Biochemist: How does a small helical binder grip a surface where greasy side chains lie among acids and bases? The target is a DUF2007 domain-containing protein from Brevibacillus.

Target sequence: MEKSLYFVVSWADAKQYSDALKKLGIEHIIETPEEIPSLVPGELAFVFPSLPVRIYAKVRTLFSHNGKRY

Starting minibinder: SPEAEAQARRDRRFIREALRELLRLFRNAPAPLRRAFREFRREVEAGRPRRAREVFVYHSSDRRKLPGGERIGLLMLEVIGRAARLRRQ

The predicted pose of the binder on its target:
């Protein structure tokens, strides 16, 4: 999967986001501070390829903030 | 490279010691979480950090509820990170 943008969450919330994305049928990768050094301990990133506008809108709504460029 | 080999030795030592501590911390956890930790450890020891991360994420809500669950989660994430670094070398 190409890596284009990501959303940062606390590890404690990761299951809820993973479950929600599965229900929406949206593929994702989860990465750690080892892959993305700007993350602090306890954070995970949900990573996506370039998304069509309609899918990005759903993802943006789910995470309640803008994603970051990978 | 000597630097990369030295880092790899430190990472392996950290993982070994952290898994031993985690085993102790999970001793009194509910049986499903003890089984989940054994699966996590198996994936780490097999050099499969992506699969270990999946196990970690799947049980993150339940693990958070354990006494000391935040500390346990942070330690497991550091294990995953060092295992991922080892796999890239």
């Amino acid at each position: 999967m190409e890596k284009s943008l990501y959303f940062v969450v606390s590890w404690a919330d990761a299951k809820q986001y993973s479950d929600a994305l599965k229900k929406l049928g949206i593929e994702h990768i989860i990465e750690t501070p080892e892959e993305i050094p700007s993350l602090v301990p306890g954070e995970l990133a949900f990573v996506f390829p370039s998304l069509p506008v309609r899918i990005y809108a759903k993802v943006r709504t789910l995470f309640s903030h803008n994603g970051k460029r990978y | 490279s000597p630097e990369a080999e030295a880092q790899a030795r430190r990472d392996r030592r950290f993982i070994r010691e952290a898994l031993r501590e985690l085993l102790r911390l999970f001793r009194n956890a509910p049986a499903p979480l003890r089984r989940a930790f054994r699966e996590f450890r198996r994936e780490v020891e097999a050099g499969r950090p992506r699969r270990a991360r999946e196990v970690f994420v799947y049980h993150s809500s339940d693990r958070r509820k354990l006494p000391g669950g935040e500390r346990i989660g942070l330690l497991m994430l550091e294990v995953i990170g060092r295992a991922a670094r080892l796999r890239r070398q």

Structural biologist: It has to cover nonpolar surface without stranding charges away from water. Every structure and change in binding here is predicted, not measured. Each step mutates the binder's best version so far, the baseline.

Biochemist: Characterise the effect of R64M, in helix 3.

Structural biologist: The start has no reliable pose, so R64's partners are unknown. Unfavourable: predicted binding suffers. The variant cannot be placed either, so contacts offer no explanation.

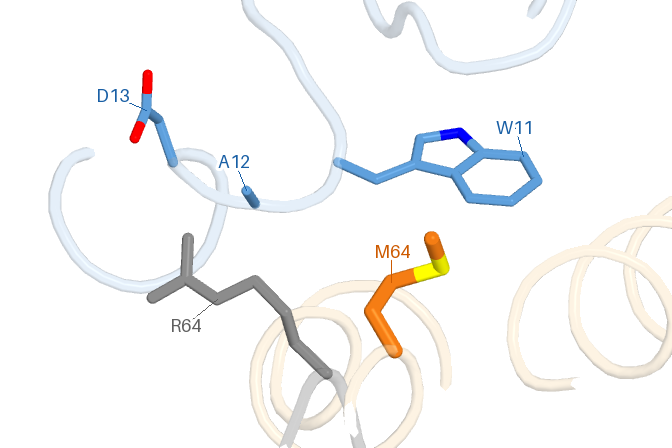
R64M near target W11, A12 and D13, with the old side chain gray, the new one orange and target residues blue. In every panel, a dashed line is a polar contact in that particular model; a bond that most other predictions lack is treated as absent in the text.

Biochemist: How does S61K with R88H look for binding?

Structural biologist: These sit in helices 3 and 4, again without known partners. Poor; modelled binding deteriorates. No trustworthy pose emerges to show why, and the start remains the baseline.

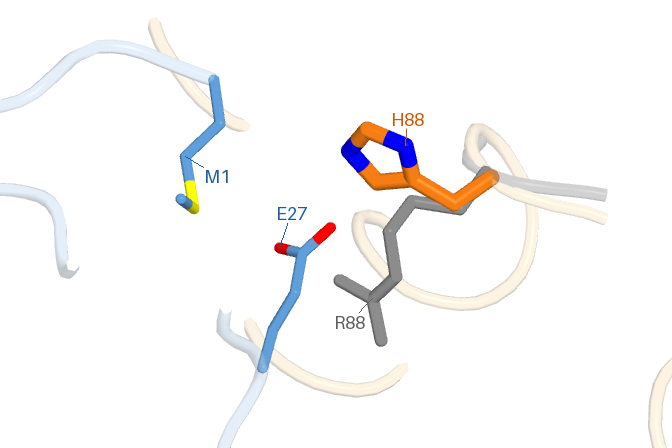
R88H with target M1 and E27, the old binder laid onto the new pose.

Biochemist: Would R53M hurt how this binder sticks?

Structural biologist: R53 is in helix 3, its contacts likewise undefined. No, it is predicted to help greatly, and becomes the baseline. The binder now docks convincingly, with M53 against target I30 and L44. Those nonpolar strand residues probably welcome methionine, whereas covering them with arginine would cost its charge some hydration.

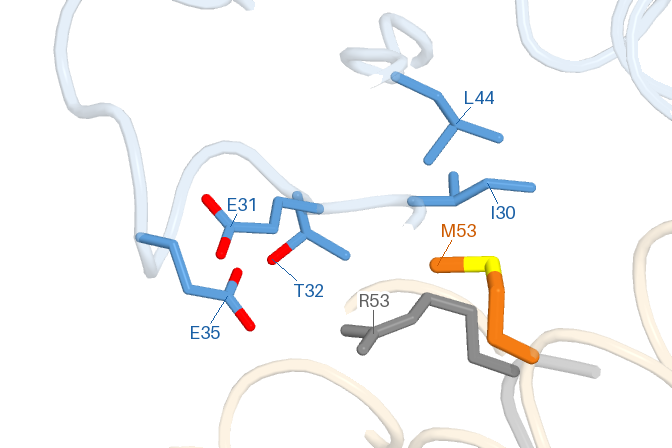
R53M among target I30, E31, T32, E35 and L44.

Biochemist: Is F56H deleterious to binding?

Structural biologist: F56, in helix 3, rests against target W11. Yes, severely so in the prediction, and F56 stays. The binder loses its defined pose. Smaller, more polar histidine is probably a poor substitute for a phenyl ring against tryptophan.

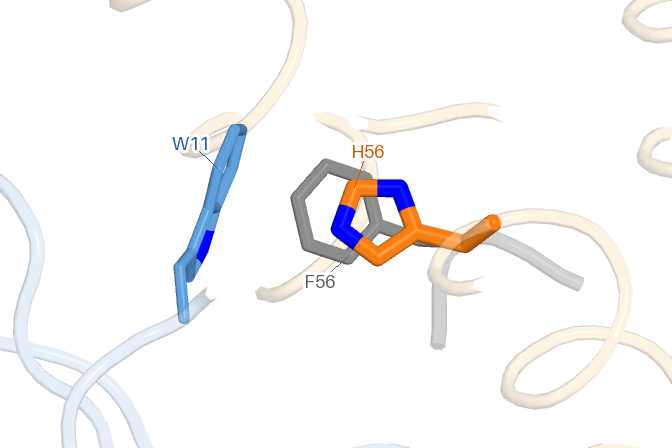
F56H beside target W11.

Biochemist: Characterise the effect of R50K.

Structural biologist: R50, in helix 3, touches target I29 and lies near the like charge of target K3. Neutral: predicted binding is essentially unaltered, so the baseline stands. Lysine holds no lasting contact. Lost packing may offset relieved repulsion, though contacts also shift elsewhere, including a new salt bridge from binder R88 to target E35.

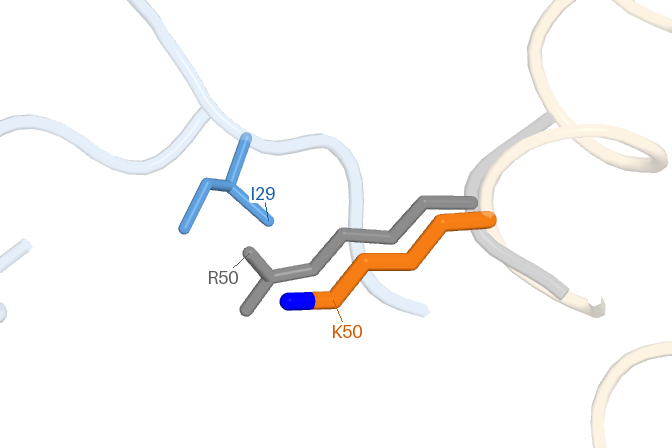
R50K beside target I29.

Biochemist: How does I80N with R88Y look?

Structural biologist: In helix 4, I80 grazes target T32 and R88 forms a salt bridge with target E34. Unremarkable, with computed binding about the same; neither is kept. Neither newcomer engages the target steadily. Both old contacts seem dispensable, although binder E70 may compensate by gaining a hydrogen bond and packing with target W11.

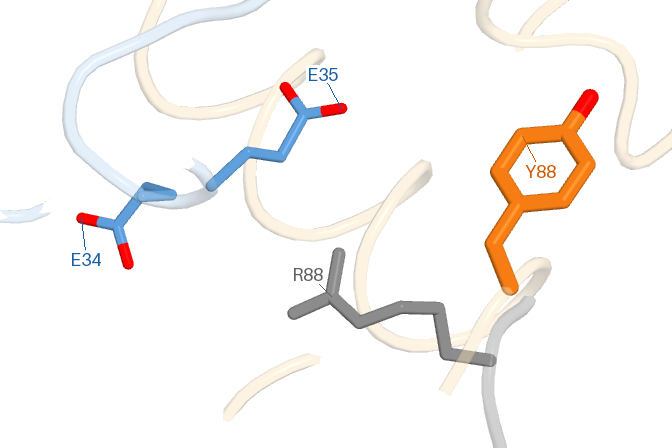
R88Y near target E34 and E35.

Biochemist: Would R50Y with G73D hurt?

Structural biologist: R50 lies by target I29 and K3, while G73, in helix 4, just brushes target W11. Yes, the pair is predicted to hurt badly and is dropped. No dependable pose remains. Aspartate may force bulk and charge against the tryptophan where glycine leaves room, but the tyrosine could also be responsible.

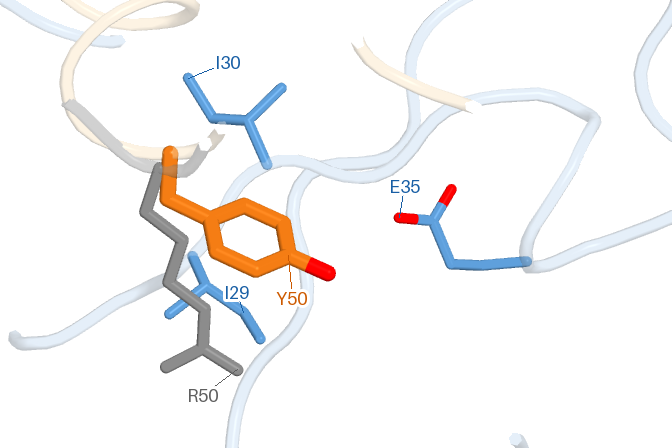
R50Y with target I29, I30 and E35, the variant laid onto the earlier design's pose.

Biochemist: Is R85N deleterious?

Structural biologist: R85, in helix 4, lies along target E34 and pairs with its charge. Yes, it is predicted to be deleterious, so arginine stays. Asparagine makes a hydrogen bond to that glutamate, but the salt bridges from both R85 and binder R88 disappear. Since losing R88's bridge is tolerated earlier, the acid probably needs at least one positive partner.

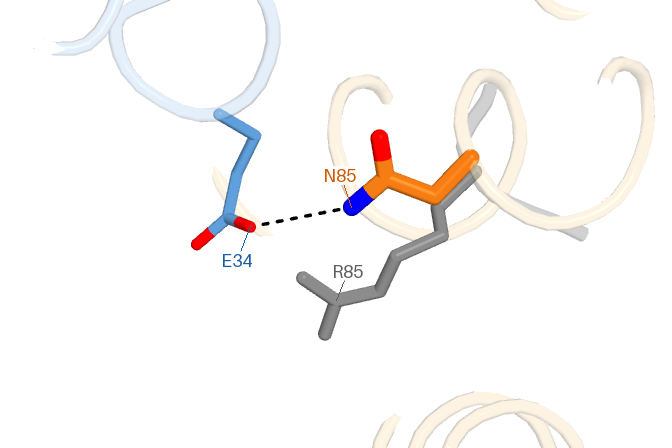
R85N beside target E34.

Biochemist: Characterise the effect of V57Q with S61Y.

Structural biologist: In helix 3, V57 nestles against target A14 and K15, and S61 skims that same lysine. Strongly unfavourable: predicted binding suffers greatly, and the baseline holds. The docking becomes uncertain. Two larger side chains may crowd the target helix, with glutamine also putting polarity into a nonpolar contact, but their effects cannot be separated.

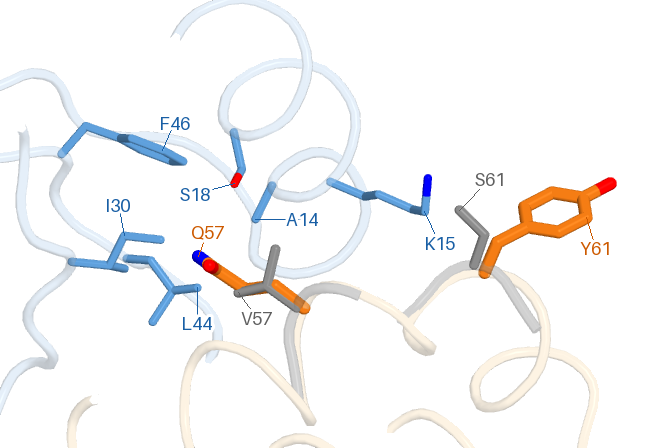
V57Q and S61Y near target A14, K15, S18 and I30, the variant laid onto the earlier design's pose.

Biochemist: How does Y58Q with R64A look?

Structural biologist: Both are in helix 3, Y58 against target K15 and R64 against target W11 and A12. Promising: modelled binding improves, making this the baseline. A64 still touches the tryptophan, while Q58 only grazes target K15 and K22. Binder S60 gains hydrogen bonds to the backbone of target W11 and K15, and binder V57 trades target K15 for I30. Trimming bulk may let the helix seat better, which the long methionine of R64M might not allow, but neither mutation earns the credit alone.

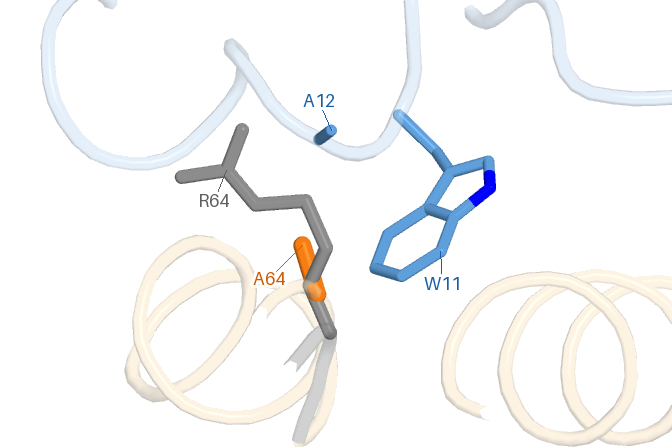
R64A beside target W11 and A12.

Biochemist: Would L23A hurt?

Structural biologist: L23, in helix 1, has no regular partner on the target. No, likely no real effect on predicted binding, and it is not kept. Alanine makes no contact either, presumably because this position lies away from the interface.

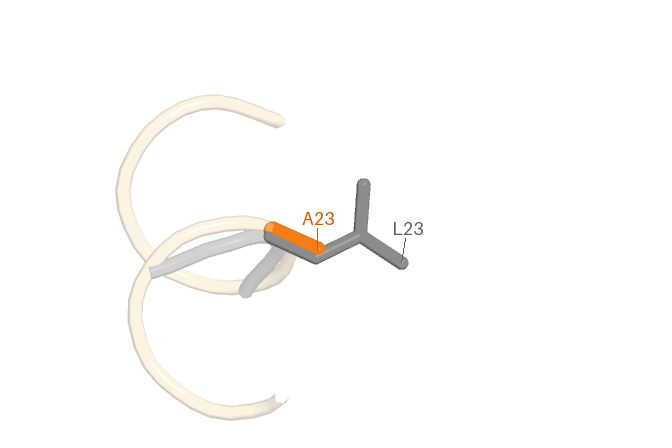
L23A, with no target residue close enough to draw.

Biochemist: Is Q58D deleterious?

Structural biologist: Q58 has only glancing contact with target K15 and K22. No, it is predicted to be neutral, so glutamine stays. Aspartate does form a salt bridge with target K22, but at the rim of an interface that attraction may barely repay the water each charge gives up.

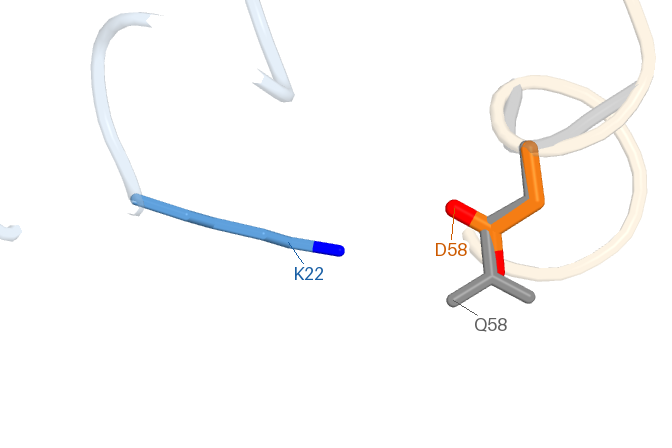
Q58D beside target K22.

Biochemist: Characterise the effect of R50K with R63K.

Structural biologist: R50 sits near target K3, and R63, also in helix 3, leans on target W11. Neutral: computed binding hardly moves, and the baseline stands. K50 avoids the like charge, K63 still meets the tryptophan, and binder L74 picks up target P41. Lysine preserves arginine's charge and hydrocarbon stem, which probably explains the tolerance.

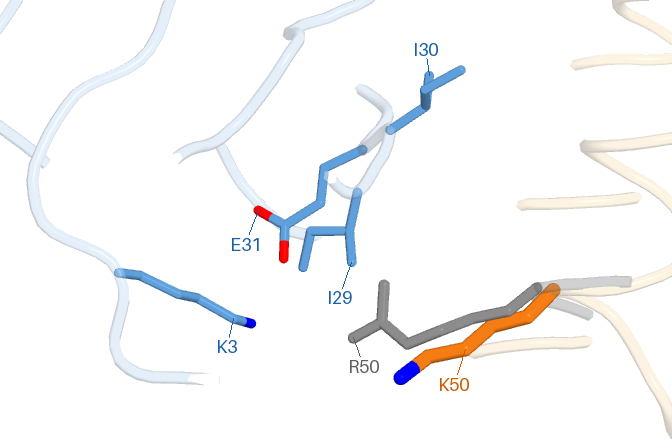
R50K near target K3, I29, I30 and E31.

Biochemist: How does A46R with G68Q look?

Structural biologist: A46 in helix 2 and G68 in a loop have no persistent target contacts. Unremarkable, with predicted binding much the same, so neither is carried forward. The longer side chains find no partners either, and probably just meet water.

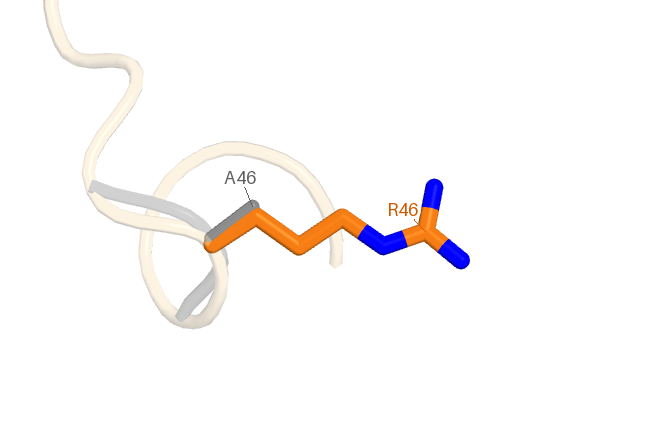
A46R, with no target residue near enough to show.

Biochemist: Would M53K with A84K hurt?

Structural biologist: M53 covers target I30 and L44, while A84, in helix 4, scarcely reaches target E35. Yes, it's predicted to hurt, and the baseline stays. K53 still touches target I30 and hydrogen-bonds to its backbone, but loses target L44. K84 gains a salt bridge to target E35 and a hydrogen bond to target T32. These polar gains may not repay putting charge back on the nonpolar patch. That fits R53M, though this pair does not isolate the cause.

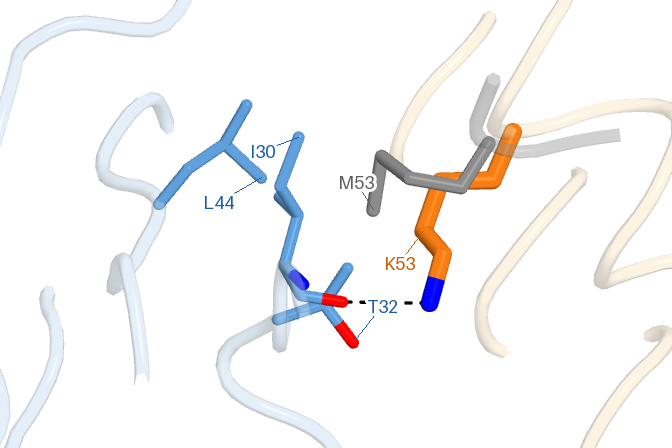
M53K near target I30, T32 and L44.

Biochemist: Is R63I with L77I deleterious?

Structural biologist: R63 contacts target W11, and L77, in helix 4, contacts target W11, G42 and L44. No; the pair is predicted to be advantageous and becomes the baseline. Both isoleucines keep those partners, and I77 adds target T32. Binder I80 now also presses on that threonine, and binder L74 on target P41. An uncharged neighbour for the tryptophan and a snugger helix 4 could each contribute.

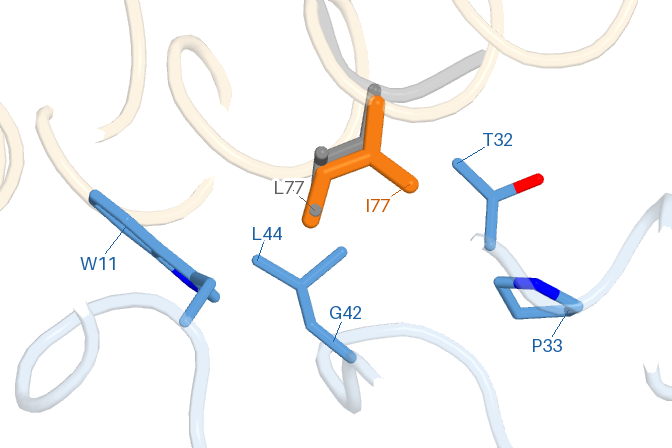
L77I among target W11, T32, P33, G42 and L44.

Biochemist: Which design comes out best overall?

Structural biologist: The one carrying R53M, Y58Q, R63I, R64A and L77I, which is predicted to bind far better than the start, in a confident pose.

Final sequence: SPEAEAQARRDRRFIREALRELLRLFRNAPAPLRRAFREFRREVEAGRPRRAMEVFVQHSSDIAKLPGGERIGLLMIEVIGRAARLRRQ

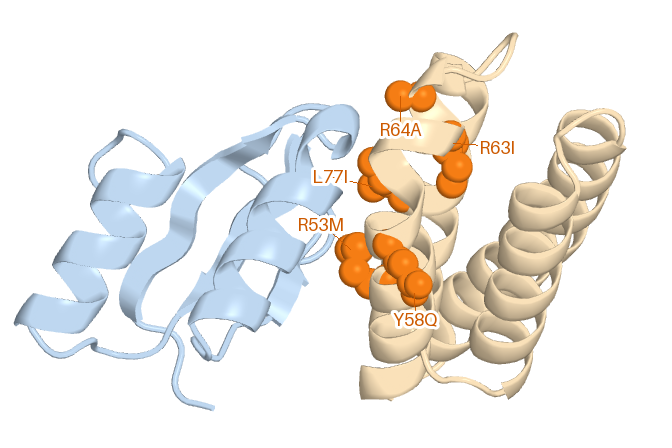
The whole final complex, with the target pale blue, the binder pale orange and side chains that differ from the start as orange spheres.

Biochemist: So what does this target want from a binder?

Structural biologist: The predictions favour a largely nonpolar face built from helices 3 and 4. Methionine at binder position 53 covers target I30 and L44, with compact V57 alongside. Phenylalanine at 56 meets target W11, which binder I63, A64 and I77 also surround. Binder S60 supplies hydrogen bonds to the target backbone, and positive R85 pairs with target E34, backed by the more dispensable R88.

They argue against charge at 53, histidine at 56 and giving up the salt bridge at 85. Less certainly, because the mutations come in pairs, they discourage bulk at 57 and 61 and an acid at 73. An extra salt bridge at the rim is no guarantee of better predicted binding; close nonpolar packing around target W11, I30 and L44 appears to matter more.